The target is a bacterial peptide chain release factor domain-containing protein.

Target sequence: MNYLKNKALLNFYAGAGGVDAQDWTSMLLRMYQRFCQRRGWSFVVLHQSFGEQDGTKSASCEVGGDSCYEILKGEFGVHRLVRISPFSAKKLRHTSFALVEVIPEIAAVDLKINPNDLRVDTFKSSGPGGQYLQKTETAVRITHIPTGISASVQSERSQGQNKEKAMQILYSKLLQKMEETKAKELSELKTDVKIEWGSQIRSYVLNPYQMIKDHRTGTKSSQPDKVLDGDLDKFLNDRT

Starting minibinder sequence: GRARFERQRAEFRRRARRLKRRLGPFFTKADALRVAMEFMADNGREFQENFSDDEVWEIIEEALRVYRER

In silico complex, binder last:
């Protein structure tokens, strides 16, 4: 299977923290959008599920850029925000958690999947506040029934284009899980033990002090506004 | 308090184990973390109002425990 070296899938999931976690997830999405903009990379939101106050419950995005998967693969993990909540009248400090997942995308659809194992659903694409972006059902979700794994795409103008992209994304997810399972088996045979701090890769503290800390490398920044605006190179270069 | 958290942890464990059985050999560490995030988001008000950061980390650790089991 051939992975696209110049494509990567970034998935975002809000965790604990309610509306604050959904806002945090939107901030993370914007941070990576700005990072891609700074590098001249493409960043396409394939699908986004919004919360009650226009925060992000989840999102699936595609990044296009030279070696983007290799550069971004280390961003996988739990990102923690600590700040005074803009949603609290009492100005309480909240902790919010979100997961960033980074997956390589495949170049070709070589997997032969039984069409009877797939469910195709269509729906109207939506934007912030629950408004539909188009009058017709052009958004597509394809589910691999035996595993429950799915891909949703609303980024193209036609249902056919969204279906083709959703199928490609679904195959990428299925292949990634197969490869990850094989890598797990090899790691167990080698009996390597690694620190599991990869689940929390970075803390972003905005109050009462300003510090971003990468828990795997110890890299720090006292300029969270710049980092959240896409200035990530300090944290990415330390892993190369 | 603690009794409430333990009910949520048990409910999460059941949800995580259900996903693990469904995905079989395709269940990964990423899946465990994702289901923990989804569970806590689905119960977001309760987690925001009633549970500490340490208890949130206990759910994340429970997810990793489910990943490593069996």

All structures and binding outcomes here are predictions from modelled interfaces, not measurements.

## Mutant 1: Leu33

Changing the binder's leucine 33 to tyrosine brought a large predicted loss of binding. In helix 2, the leucine had rested against the target's Leu99 and Ser199. The mutant could not be placed reliably, so poor room for a bulky ring is only an inference.

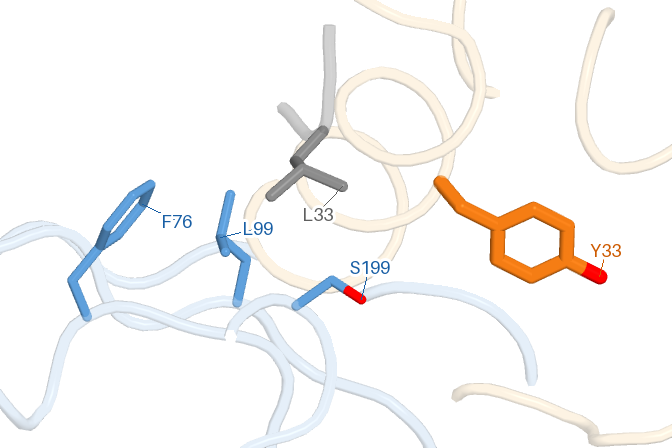
Leucine 33 (gray) to tyrosine (orange), overlaid on the earlier pose, with target Phe76, Leu99 and Ser199 (blue). In every panel, a dashed line is a polar contact in that particular model; a bond that most other predictions lack is treated as absent in the text.

## Mutant 2: Lys29

According to the model, lysine 29 to histidine increased binding. This helix 2 position gave up a salt bridge to target Glu196 for contact with Trp197 and hydrogen bonds to Glu180. Binder Tyr67 also gained a hydrogen bond to Glu180. A compact polar ring apparently suited this spot, and the mutant became the working design.

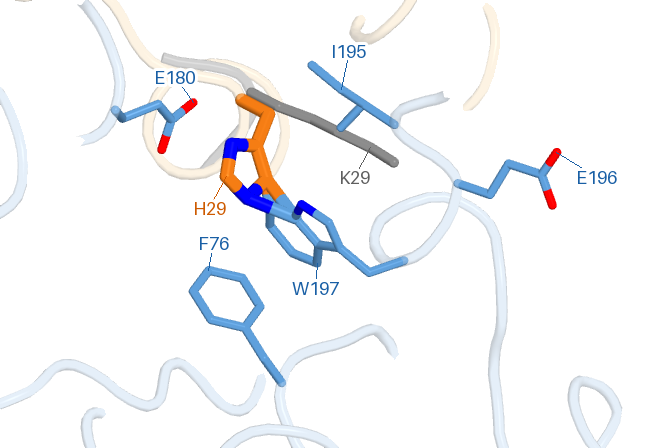
Lysine 29 to histidine, with target Glu180, Glu196 and Trp197.

## Mutant 3: Gln48

With glutamine 48 changed to leucine, predicted binding deteriorated sharply. The helix 2 glutamine had hydrogen-bonded to the target's Asp20, His94 and Gly17 backbone. No dependable pose emerged, but leucine's side chain cannot form such bonds, which probably explains the loss.

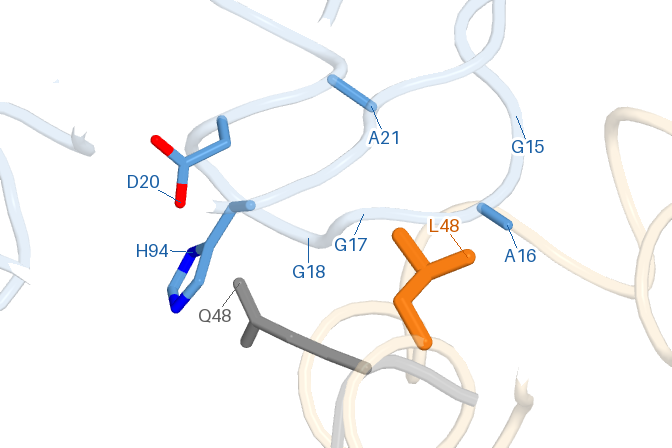
Glutamine 48 to leucine, overlaid on the earlier pose, with target Gly17, Asp20 and His94.

## Mutant 4: Phe26

Swapping phenylalanine 26 to glutamate made a much weaker predicted binder. This loop residue had lain against target Thr147, Lys177 and Met178. Glutamate kept only Lys177, through a salt bridge, while binder Pro25 and His29 lost backbone hydrogen bonds to the target. Charge seemed a poor substitute for nonpolar contact.

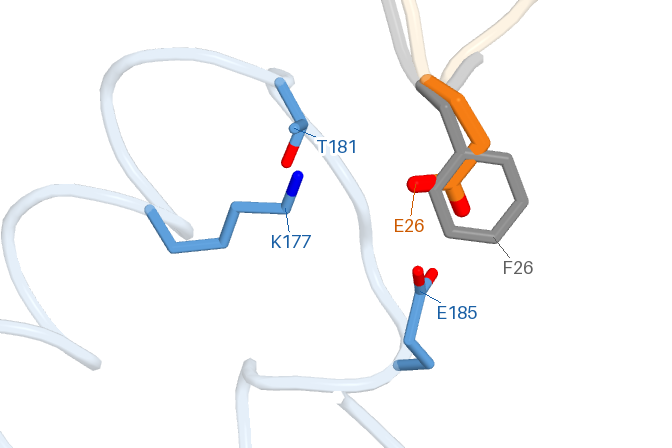
Phenylalanine 26 to glutamate, with the old binder overlaid on the new pose near target Lys177 and Thr181.

## Mutant 5: Phe26

After the edit of phenylalanine 26 to leucine, predicted affinity was higher. Leucine left target Thr147 but retained Lys177 and Met178. Binder Arg22 gained a hydrogen bond to the Thr147 backbone, and binder Leu23 reached target Ile149, suggesting that a smaller hydrophobic residue let helix 1 settle closer. This became the working design.

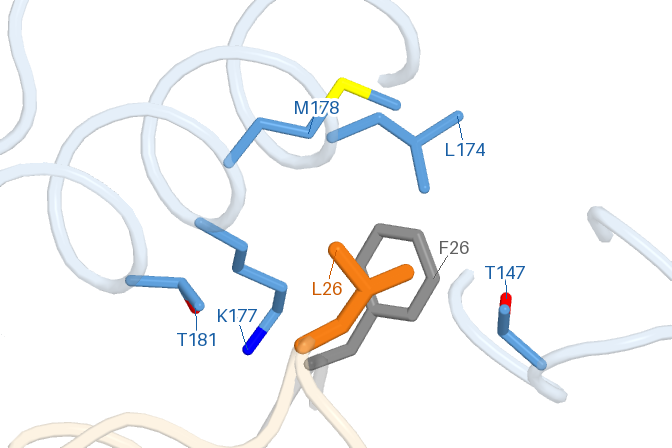
Phenylalanine 26 to leucine, with target Thr147, Lys177 and Met178.

## Mutant 6: Ala41

Taking on alanine 41 to valine cost the binder much of its predicted binding. Both residues touched target Gly15 from helix 2. Although binder Arg34 gained a salt bridge to target Glu101, the new helix 1 contacts vanished, as did binder Gln48's bond to target Gly17. Valine's branching close to the backbone may have wedged the surfaces apart.

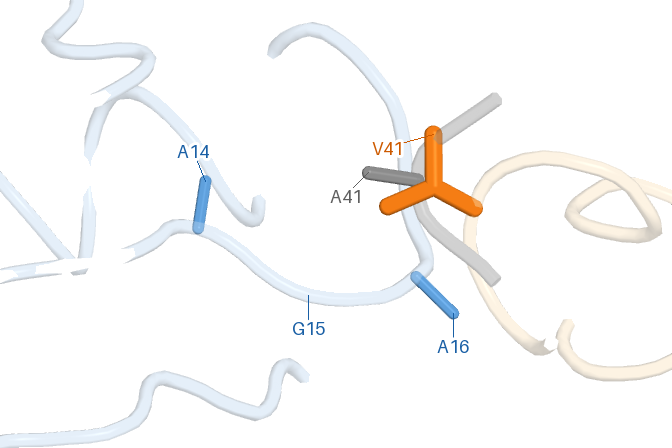
Alanine 41 to valine, with target Ala14, Gly15 and Ala16.

## Mutant 7: Arg34

For arginine 34 to asparagine, the predicted consequence was a large loss. The helix 2 arginine had leaned on target Tyr13, whereas asparagine merely grazed target Leu99. The binder shifted, gaining some contacts but losing helix 1's hold on target Thr147 and Ile149. Arginine's reach probably helped set the pose.

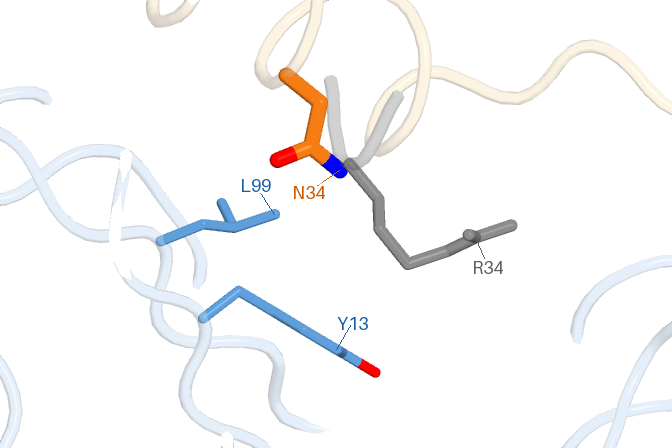
Arginine 34 to asparagine, with target Tyr13 and Leu99.

## Mutant 8: Gln48

The model indicated that glutamine 48 to phenylalanine greatly decreased binding. It found no trustworthy pose. Like leucine, phenylalanine cannot replace the hydrogen bonds to target Gly17, Asp20 and His94, strengthening the inference that this position needed a polar side chain.

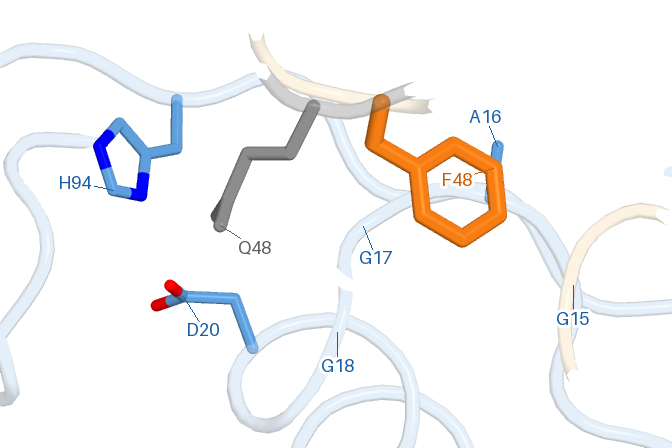
Glutamine 48 to phenylalanine, overlaid on the earlier pose, with target Gly17, Asp20 and His94.

## Mutant 9: Arg22

With arginine 22 changed to leucine, predicted binding stayed about level with the working design. The hydrogen bond from helix 1 to the target's Thr147 backbone gave way to glancing contact with Pro146 and Thr147. That bond evidently contributed little, and the edit was not kept.

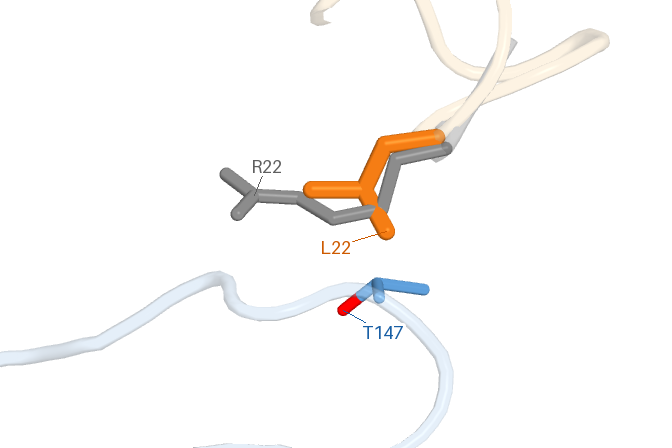
Arginine 22 to leucine, with target Thr147.

## Mutant 10: Ala30

Swapping alanine 30 to glutamate left a far weaker predicted binder. This helix 2 position still touched target Phe76, but now placed a negative charge near target Glu180. Repulsion was the likely cost, perhaps along with burying a carboxylate.

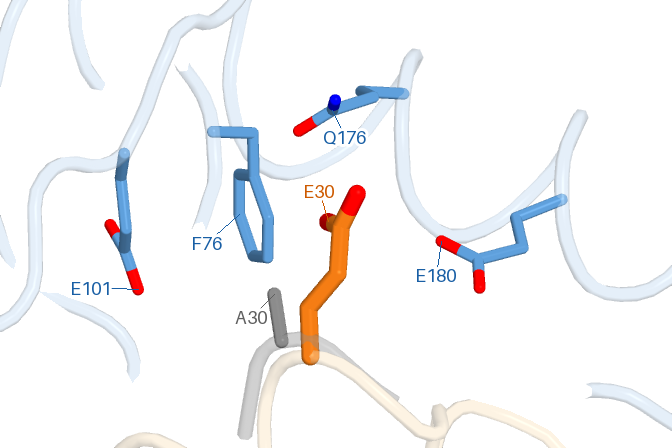
Alanine 30 to glutamate, with target Phe76 and Glu180.

## Mutant 11: Asp53

After aspartate 53 became tyrosine, predicted affinity was lower. From helix 3, aspartate had formed a salt bridge with target Arg80 and a hydrogen bond with Thr95. Tyrosine lay against both and reached target Phe97, but the added surface apparently did not repay the lost polar bonds.

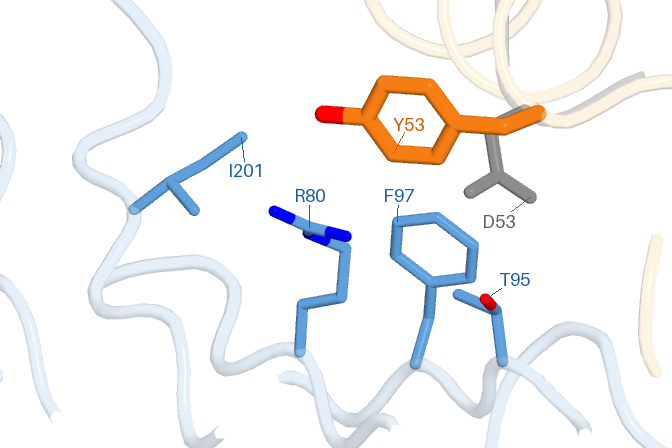
Aspartate 53 to tyrosine, with target Arg80, Thr95 and Phe97.

## Mutant 12: Leu33

Giving the binder leucine 33 to histidine resulted in a large predicted loss. Histidine kept leucine's contacts with target Phe76 and Leu99, reached Trp197 and hydrogen-bonded to the Gly198 backbone. However, binder Gln48 lost its bond to target Asp20, and binder Val56 left target Ala16. As with tyrosine, a ring bearing polar atoms seemed ill suited to this hydrophobic patch.

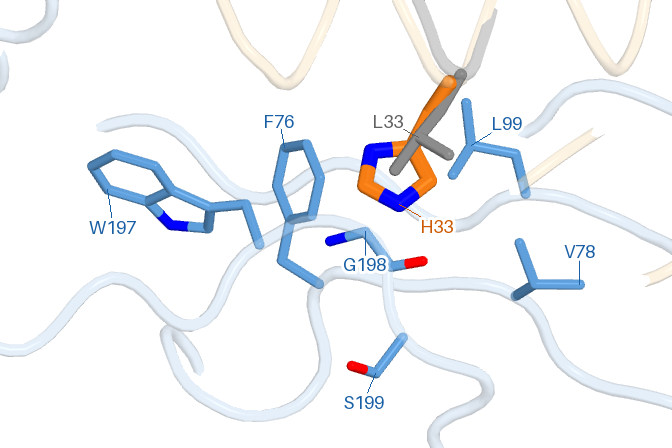
Leucine 33 to histidine, with target Phe76, Leu99, Trp197 and Gly198.

## Mutant 13: Met40

The modelled consequence of methionine 40 to glutamate was a steep drop in binding. The helix 2 methionine had covered target Ala16. The mutant's placement was uncertain, though pressing a charge against that nonpolar residue would plausibly be costly.

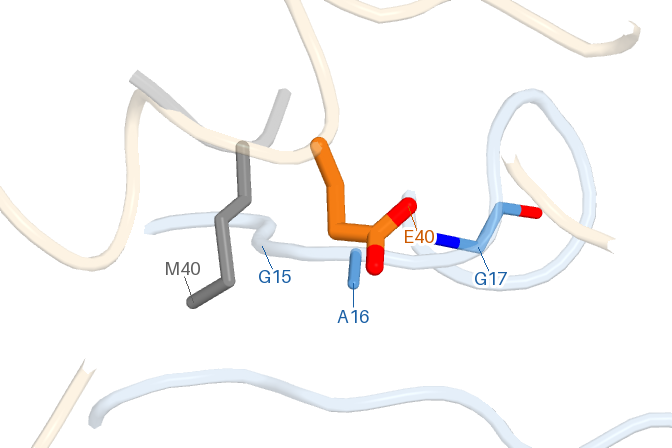
Methionine 40 to glutamate, overlaid on the earlier pose, with target Gly15, Ala16 and Gly17.

## Mutant 14: Ala41

In the model, alanine 41 to histidine increased binding. Where alanine had touched only target Gly15, histidine also reached Ala14, Gly18 and Gln22, hydrogen-bonding to Gln22 and the Gly15 backbone. Size alone therefore could not explain valine's result; histidine branches farther out and offers polar atoms, which probably suited this glycine-rich stretch. The mutant became the working design.

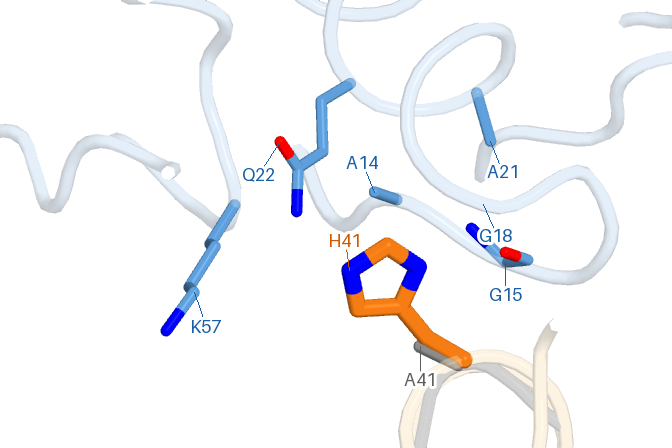
Alanine 41 to histidine, with target Ala14, Gly15, Gly18 and Gln22.

## Mutant 15: Met40

With methionine 40 changed to tyrosine, predicted binding deteriorated markedly. Tyrosine met target Phe97 instead of Ala16, and the binder moved. Its Leu23, Leu26 and Met37 lost target Ile149, Met178 and Gly15, respectively, while its Lys20 approached the like-charged target Lys184. Together with glutamate, this suggested a need for a flexible, nonpolar side chain.

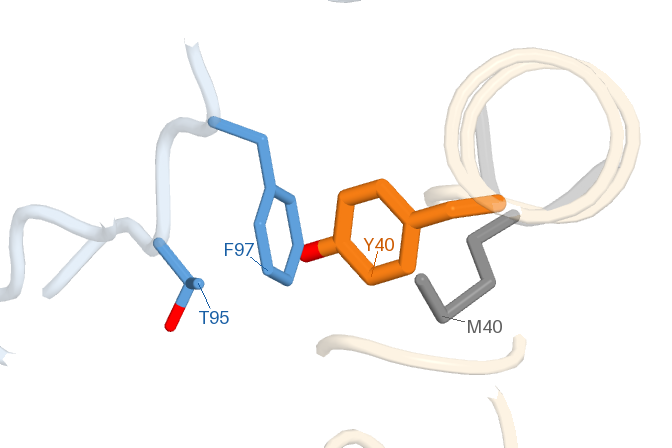
Methionine 40 to tyrosine, with the old binder overlaid on the new pose near target Thr95 and Phe97.

## Mutant 16: His29

Swapping histidine 29 to tyrosine gave a weaker predicted binder. Tyrosine stayed against target Trp197 and hydrogen-bonded to Ser199, but lost Phe76 and Glu180. Binder Tyr67 also lost its bond to Glu180. Histidine's advantage thus seemed to lie in engaging Glu180, beyond simply being aromatic.

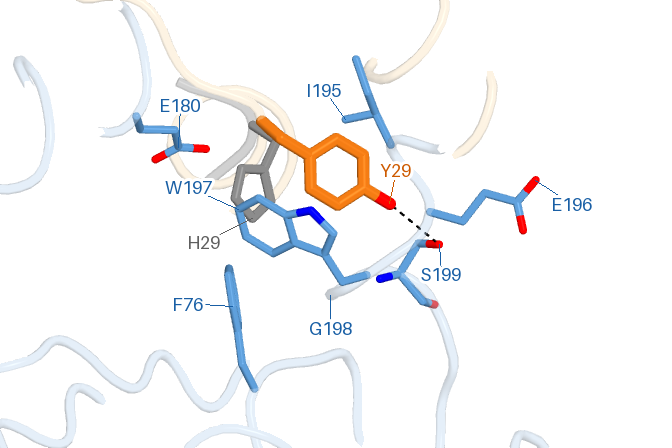
Histidine 29 to tyrosine, with target Phe76, Glu180, Trp197 and Ser199.

## Mutant 17: Asp53

After aspartate 53 became glutamate, predicted affinity was essentially the same. The longer acid preserved the salt bridge to target Arg80 but left Thr95. Alongside the tyrosine result, this suggested that charge mattered more than the Thr95 bond. The edit was not kept.

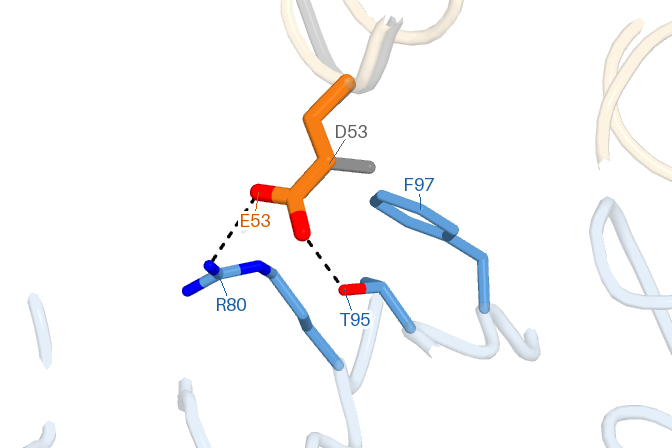
Aspartate 53 to glutamate, with target Arg80, Thr95 and Phe97.

## The final design

The best design combined lysine 29 to histidine, phenylalanine 26 to leucine and alanine 41 to histidine. It was predicted to bind far better than the start, with a confidently modelled interface.

Final sequence: GRARFERQRAEFRRRARRLKRRLGPLFTHADALRVAMEFMHDNGREFQENFSDDEVWEIIEEALRVYRER

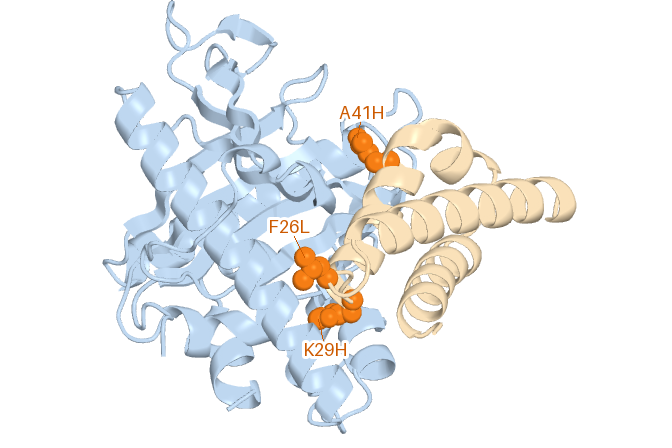
The whole final complex, with the target pale blue, the binder pale orange and the changed side chains as orange spheres.

## What the target wants

The predictions favor a binder whose helix 2 carries most of the interface. Its nonpolar center has Ala30 against target Phe76, Leu33 against Leu99 and flexible Met40 over Ala16. Arg34 supplies the reach to target Tyr13, and in the preceding loop, Leu26 fits against target Lys177 and Met178. Binder Met37, Val56 and Trp57 also make nonpolar contacts, but were never edited.

Around this center, the predictions favor well-placed polar groups: His29 at target Glu180, His41 at Gly15 and Gln22, and Gln48 at Gly17, Asp20 and His94. Either acid at binder position 53 can pair with target Arg80, while position 22 appears tolerant.

On the binder, they disfavor glutamate at 26, 30 or 40, tyrosine at 29, 33, 40 or 53, histidine at 33, a short side chain at 34, valine at 41 and hydrophobic residues at 48. Extra local contacts did not ensure better predicted binding, particularly when contacts elsewhere were lost.